Biochemist: Which surface of the target, pyridoxamine 5'-phosphate oxidase from Aquificota, does this nanobody cover? Both chains are numbered sequentially, with no antibody scheme.

Target: MLPKELFDLMRELSIFPAVLATVDAGGDMHQTFITWLYPIEQNLIRMALSSNSKSAQNMIQTQKASLFFFAPNTAIACYGSVRLVKERIESVKFPVNVFEMEVQKVENCLFPGGTVLGVVPFMHTGNLQKAAELDSLVLEALKG

Starting nanobody: EVQLVESGGGLVQAGGSLRLSCVASGIRIRYREIAWYRQPPGNERDWVATIAQGVTRYADSVKGRFTVSRDNAKNTLYLQMNSLEPEDTATYYCWDYPKMIWGQGTLVTVSS

This is the structural model for those sequences.
Amino acid sequence: MLPKELFDLMRELSIFPAVLATVDAGGDMHQTFITWLYPIEQNLIRMALSSNSKSAQNMIQTQKASLFFFAPNTAIACYGSVRLVKERIESVKFPVNVFEMEVQKVENCLFPGGTVLGVVPFMHTGNLQKAAELDSLVLEALKG
Amino acid sequence: EVQLVESGGGLVQAGGSLRLSCVASGIRIRYREIAWYRQPPGNERDWVATIAQGVTRYADSVKGRFTVSRDNAKNTLYLQMNSLEPEDTATYYCWDYPKMIWGQGTLVTVSS
């Protein structure tokens, strides 16, 4: 399960940067940066991606993923099974898949003698209001 | 639940300085992406600056003159405005991402 402090922080921030790792049917790995993720429960994480992304295609094919999180005093990998729960978000004008990961393993990746000072610094560089409007629609769909 | 209250506006002559404050409640600003916007009289709100975890970005029109900072203990965001020009006249708002919550604003008037 997600550590309680990380779970609470992710819900407080609503948009939380993470690294998503996936594999295709041939075993080739893919990693990407995502922010559209929300922990419904400590063992249940929803995420949204473009339907055309390599990550979405991989998760449909192999139904497994890993999420890597950085937060204060935290570096963890979550592994689990994923399923497609929405093919699209009706309120969003381009195709976005919603996946749900059941967390099966949590690995502490923080080594002795070092620590993480904060969350991954992230900032919108375009129109912030338009980004917030889109993100709000996506987050609503992740929660519902 | 989430509230943002701006203060510190007023009348200032061109070339002068002002420091605006945005006091937040219901959120911890330490980890938030928070922006300053301004609305000149009769115009739409324009982006001024954004801060996220100690990283700041500024609109070209204010770069080098305005500085954003925060005090996490007071849960307060600041906008230090120097070398003010008449075109900086506007109501200034802070705005919290992703809640899309505005404060009530604080008026800055820069006389020539």

Structural biologist: It covers a largely nonpolar loop from Gly118 to Thr125, the following helix from Leu128 to Ser136, and a neighboring patch formed by Leu9, Glu12, Leu13 and Pro72. All the structures and binding outcomes here are computed, and none has been measured.

Biochemist: The first trial changes the binder's Tyr31 to Phe. What happens?

Structural biologist: Tyr31, in CDR1, rests against the target's Leu9, Leu13 and Pro72. The variant ranks about the same, so the starting design remains the current lead. Phe keeps those contacts and adds Val119, while the binder's Arg30 gains a hydrogen bond to the Leu117 backbone. The hydroxyl appears dispensable.

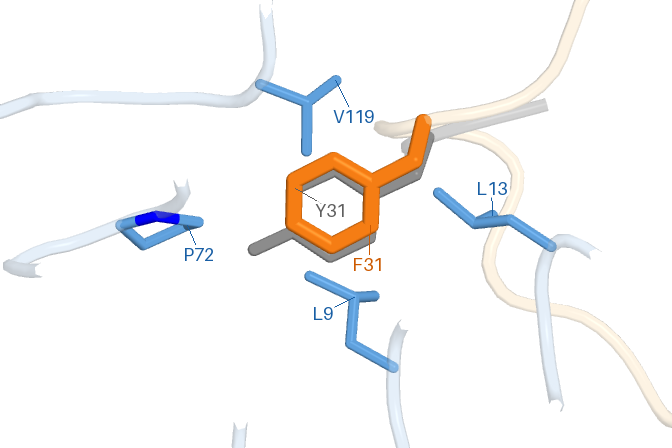
Tyr31 to Phe beside target Leu9, Leu13, Pro72 and Val119, with the old side chain gray, the new one orange and target residues blue. Each close-up shows one of several predicted models, with close polar atoms joined by dashes; the text goes by what most predictions agree on, which may be fewer bonds.

Biochemist: And Tyr31 to Leu?

Structural biologist: This takes the ring away from that same nonpolar patch. The ranking hardly moves, and Tyr stays. Leu reaches only the target's Leu13, which suggests that a smaller hydrophobic side chain is enough.

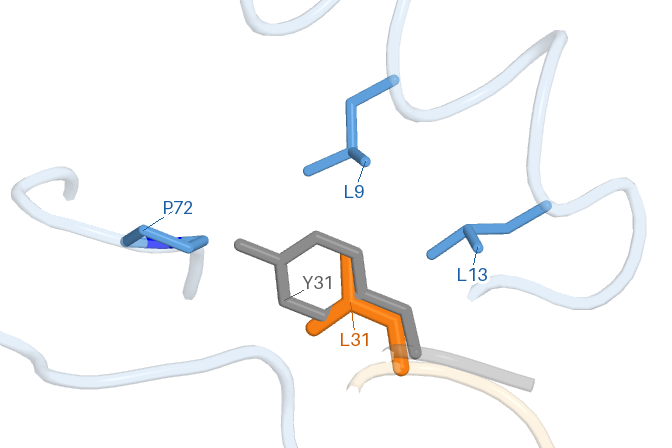
Tyr31 to Leu, with target Leu9, Leu13 and Pro72.

Biochemist: What about Ala52 to Val together with Arg57 to Lys?

Structural biologist: Both CDR2 residues touch the target's Met123, and Arg57 also contacts Thr125 and hydrogen-bonds to the backbone of His124 and Thr125. The pair is favored by the calculation and becomes the current lead. Val and Lys both lie against Met123. The arginine's hydrogen bonds disappear, as does one from the binder's Gln53 to Val120, but Tyr97 in CDR3 gains bonds to the target backbone at Ala131 and Ala132. The binder may settle better against the helix, though neither substitution can be credited alone.

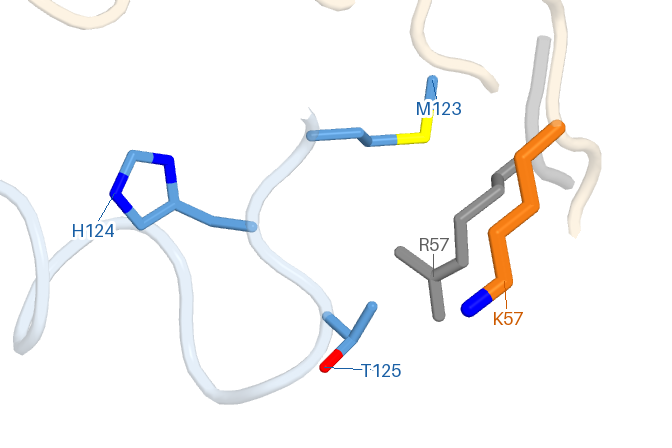
Arg57 to Lys, with target Met123, His124 and Thr125.

Biochemist: How does Val52 to Trp with Trp95 to Leu fare?

Structural biologist: Val52 meets the target's Met123, and Trp95, in CDR3, covers Leu128, Gln129 and Ala132. This variant ranks far lower and is dropped. No reliable bound arrangement is predicted. Crowding at the loop or lost coverage of the helix could be responsible.

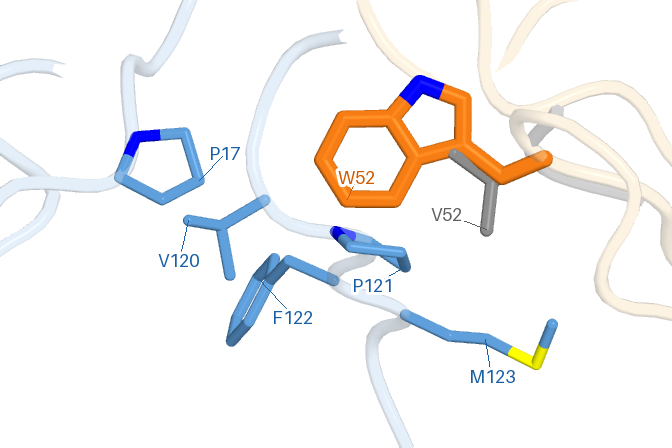
Val52 to Trp, with target Pro17 and Val120 through Met123.

Biochemist: What does Arg32 to Tyr do?

Structural biologist: Arg32, in CDR1, hydrogen-bonds to the backbone of the target's Glu12. The substitution is computed to be unfavorable, so Arg stays. Tyr trades that bond for packing against Glu12 and Leu13. Contacts shift elsewhere too: the binder's Lys57 gains a bond to Thr125, while its Tyr97 picks up Ile15 but loses bonds to His124 and Ala131. The added packing seems not to repay the lost polar contacts.

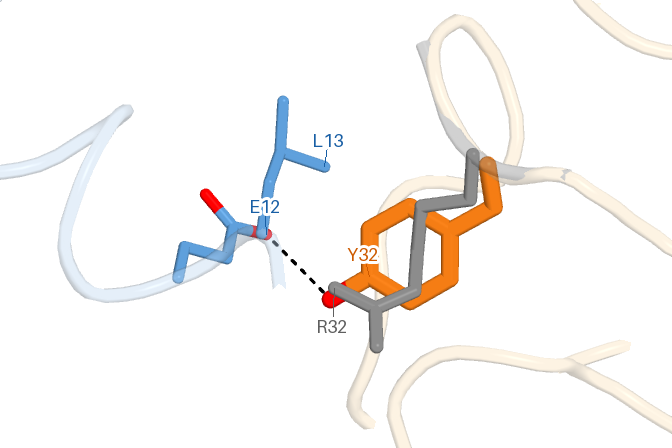
Arg32 to Tyr, with target Glu12 and Leu13.

Biochemist: And Tyr31 to Lys?

Structural biologist: In the current lead, Tyr31 touches the target's Leu9, Leu13, Pro72 and Val119. Lys is strongly disfavored by the calculation and is not kept. The binder can no longer be placed with confidence. Since Phe and Leu are tolerated, the likely problem is burying a charge in a nonpolar patch.

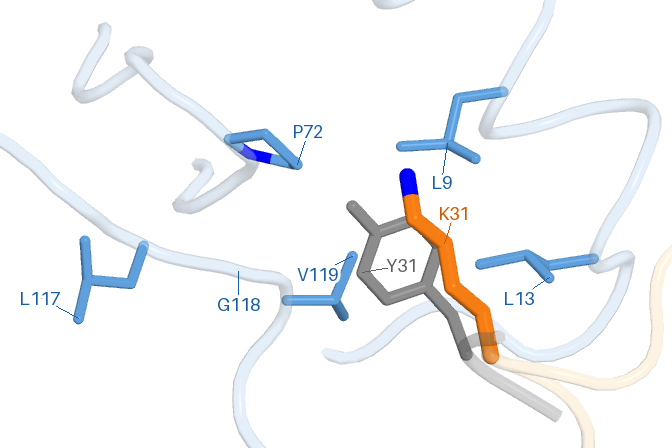
Tyr31 to Lys, with target Leu9, Leu13, Pro72 and Val119.

Biochemist: What of Tyr31 to Ser combined with Thr50 to Leu?

Structural biologist: Tyr31 occupies that patch, and Thr50, in CDR2, touches the target's Met123. The combination ranks far below the current lead and yields no trustworthy complex. A small polar Ser plausibly leaves the patch uncovered, but Leu50 might also crowd Met123.

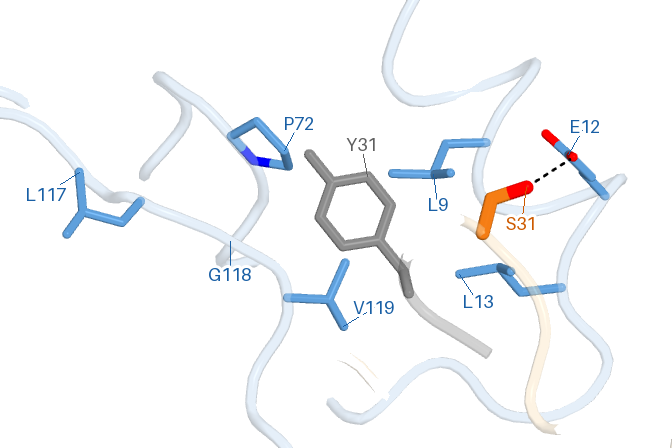
Tyr31 to Ser, with target Leu9, Leu13, Pro72 and Val119.

Biochemist: How about Val52 to Pro?

Structural biologist: Val52 sits against the target's Met123. Pro is computed to be highly unfavorable, and Val stays. Pro still touches Met123, but hydrogen bonds are lost from the binder's Gln53 to Val119 and from its Arg28 backbone to Glu12. Proline restricts the backbone and lacks an amide hydrogen, so it may distort CDR2.

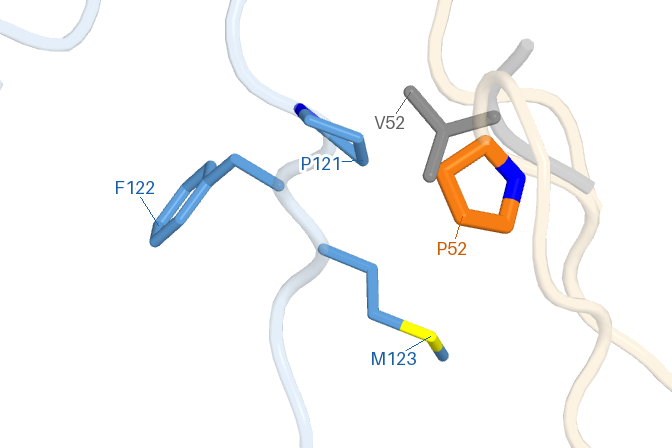
Val52 to Pro, with target Pro121, Phe122 and Met123.

Biochemist: What happens with Arg28 to Ser and Lys57 to Glu?

Structural biologist: Arg28, in CDR1, forms a salt bridge with the target's Glu12, and Lys57 leans on Met123. The calculation shows no real preference, so the current lead stands. Ser loses the salt bridge but keeps a bond from its own backbone to Glu12, and Glu57 still touches Met123. Neither positive charge looks essential, although opposing effects could cancel.

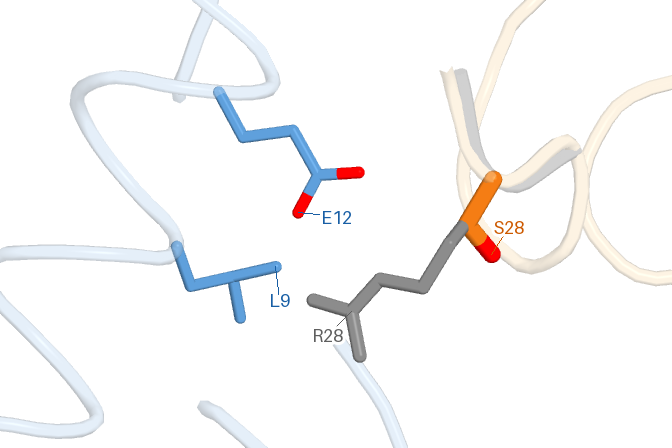
Arg28 to Ser, with target Leu9 and Glu12.

Biochemist: And Trp95 to Tyr with Tyr97 to Asp?

Structural biologist: Both lie along the target helix, around Leu128 and Ala132. Tyr97 also hydrogen-bonds to His124, Asp135 and the backbone of Ala131 and Ala132. The pair ranks far lower and is discarded. Tyr95 only grazes Gln129 and Ala132, and Asp97 retains just the His124 bond. Losing aromatic coverage probably hurts, as might a negative charge near Asp135, but the two substitutions cannot be separated.

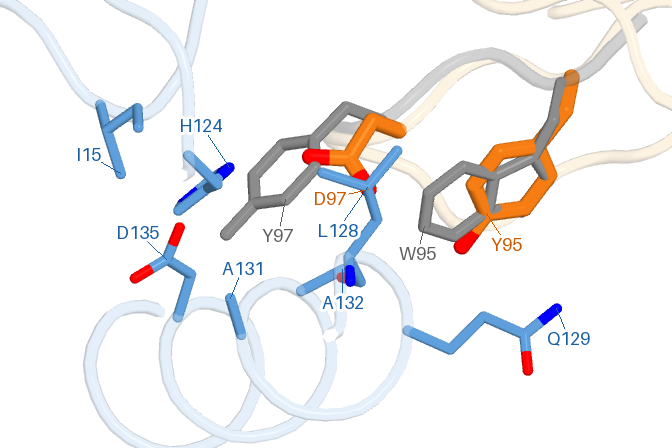
Trp95 to Tyr and Tyr97 to Asp, with target His124, Leu128, Gln129, Ala132 and Asp135.

Biochemist: What does Glu33 to Tyr do?

Structural biologist: Glu33, in CDR1, contacts the target's Met123 and hydrogen-bonds to both the backbone and side chain of His124. The calculation disfavors Tyr, so Glu stays. Tyr keeps the backbone bond and reaches Leu128 but loses the histidine side chain, and the binder's Val52 comes off Met123. A compact carboxylate seems to suit His124 better than a bulky ring.

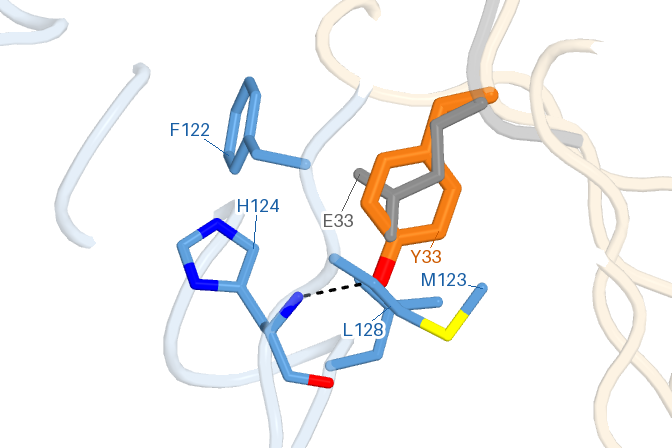
Glu33 to Tyr, with target Phe122, Met123, His124 and Leu128.

Biochemist: How does Gln53 to Leu fare?

Structural biologist: Gln53, in CDR2, touches the target's Val119 and hydrogen-bonds to its backbone. Leu ranks lower and is not carried forward. It packs against Val119 and Pro121, but its side chain cannot hydrogen-bond, and the binder's Trp95 loses Gln129. Even this greasy loop may need a polar partner for its exposed backbone.

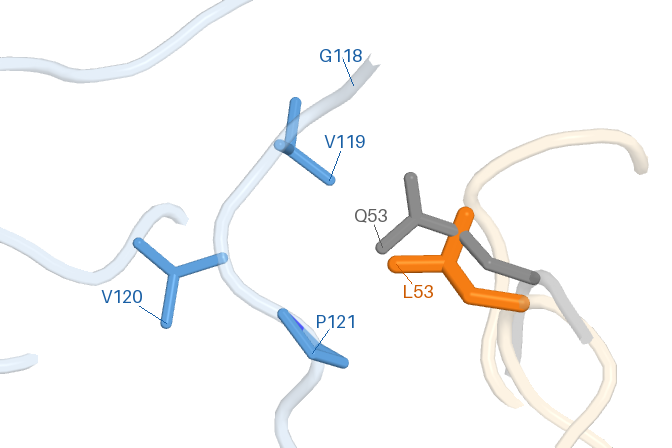
Gln53 to Leu, with target Gly118 through Pro121.

Biochemist: What about Ile27 to Val?

Structural biologist: Ile27, in CDR1, only brushes the target's Glu12. The ranking is essentially unchanged, and Ile stays. Val makes the same glancing contact, so the lost methyl group probably has little to do at the interface.

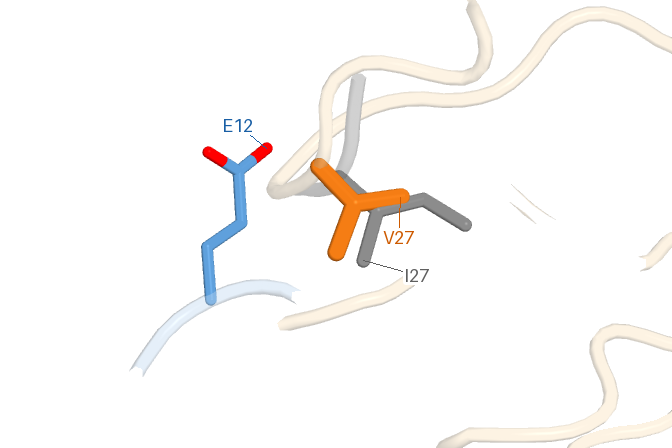
Ile27 to Val, with target Glu12.

Biochemist: And Met100 to Gln?

Structural biologist: Met100, in CDR3, rests on the target's Ala132 and Glu133. The substitution is computed to be favorable, and this variant becomes the current lead. Gln gives up Glu133 but still touches Ala132 and adds a hydrogen bond to its backbone. That bond, from a side chain of similar length, may explain the gain, even though the binder's Arg28 loses its backbone bond to Glu12.

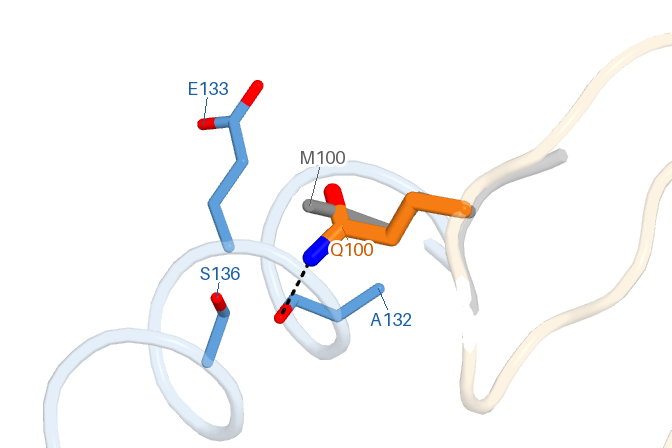
Met100 to Gln, with target Ala132, Glu133 and Ser136.

Biochemist: What happens with Thr50 to Glu plus Tyr97 to Asp?

Structural biologist: Thr50 touches the target's Met123, while Tyr97 spans His124 and the helix. The pair is heavily disfavored and is set aside, with no dependable placement of the binder. Both variants containing Asp97 fare badly, which casts suspicion on it, but a charged Glu50 beside Met123 could also be costly.

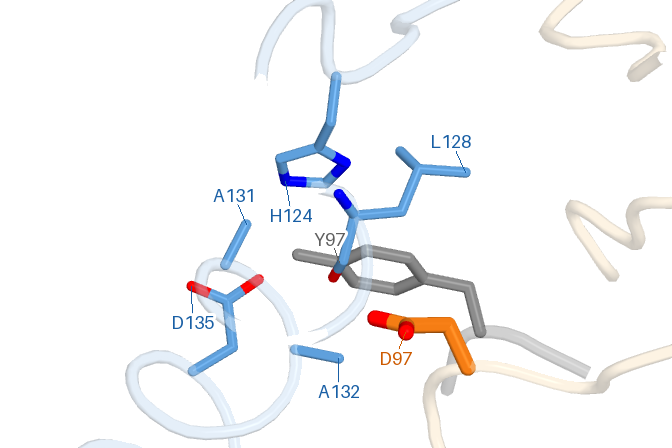
Tyr97 to Asp, laid onto the earlier design's pose, with target His124, Leu128, Ala131, Ala132 and Asp135.

Biochemist: How about Glu33 to Val with Val52 to Tyr?

Structural biologist: Both original residues contact the target's Met123, and Glu33 bonds to His124. The variant ranks far lower, leaving the current lead in place. Its position on the target is too uncertain to read contacts from. Val cannot replace the carboxylate's hydrogen bonds, and Tyr52 may be too large, as suspected for Trp there.

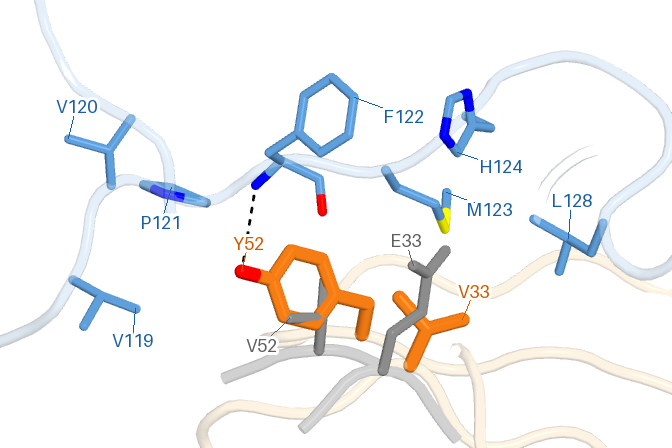
Glu33 to Val and Val52 to Tyr, with target Val119 through His124 and Leu128.

Biochemist: And Ile51 to Met with Gln53 to Tyr?

Structural biologist: Ile51, in CDR2, scarcely reaches the target's Met123, and Gln53 bonds to the Val119 backbone. The pair is computed to be unfavorable and is not kept. Met makes no consistent target contact, while Tyr touches Gly118 and bonds to the Leu117 backbone instead. As with Leu53, losing the Val119 bond may matter, though Met51 could contribute.

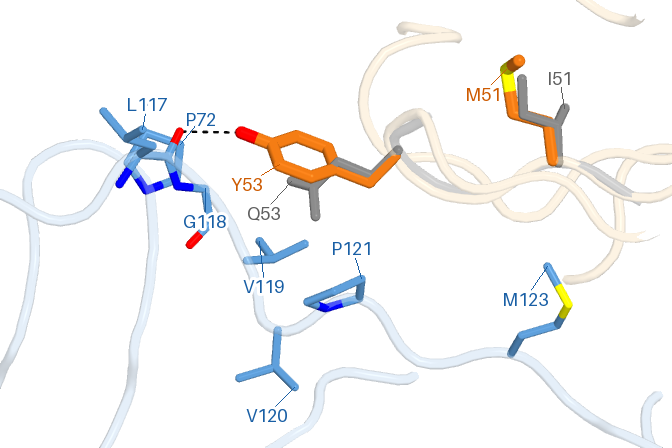
Ile51 to Met and Gln53 to Tyr, with target Leu117, Gly118, Val119 and Met123.

Biochemist: Which design ranks highest overall?

Structural biologist: The one carrying Ala52 to Val, Arg57 to Lys and Met100 to Gln. It ranks far higher than the start, and its interface is predicted with moderate confidence.

Final nanobody: EVQLVESGGGLVQAGGSLRLSCVASGIRIRYREIAWYRQPPGNERDWVATIVQGVTKYADSVKGRFTVSRDNAKNTLYLQMNSLEPEDTATYYCWDYPKQIWGQGTLVTVSS

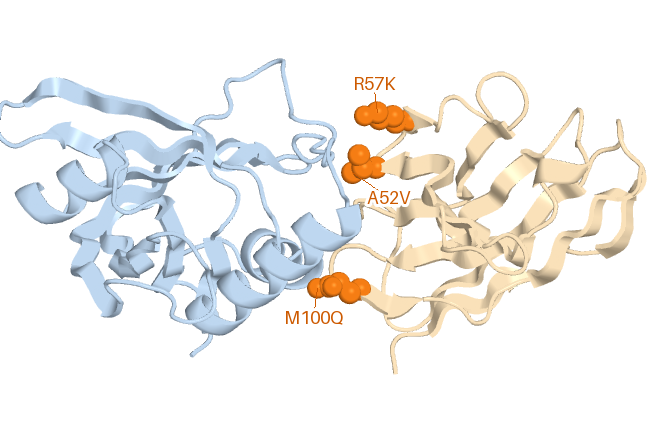
The final complex, with the target pale blue, the binder pale orange and side chains that differ from the start as orange spheres.

Biochemist: So what does this target want from a binder?

Structural biologist: The predictions favor nonpolar coverage with well-placed hydrogen bonds. Binder position 31 suits a hydrophobic side chain, whether Tyr, Phe or Leu, against the patch around the target's Leu13. Along the target loop, they favor Glu33 paired with His124, Gln53 reaching the Val119 backbone, and compact residues such as Thr50 and Val52 around Met123. On the helix, they favor the aromatic Trp95 and Tyr97, with Gln100 bonding to the Ala132 backbone. Arg32 is preferred to Tyr beside the target's Glu12, while binder positions 27, 28 and 57 look more forgiving.

They argue against Lys at 31, Pro at 52, Tyr at 33 and Leu at 53. Large rings at 52, Leu or Glu at 50, Ser at 31, Asp at 97 and smaller residues at 95 also look worth avoiding, although that evidence comes only from paired substitutions.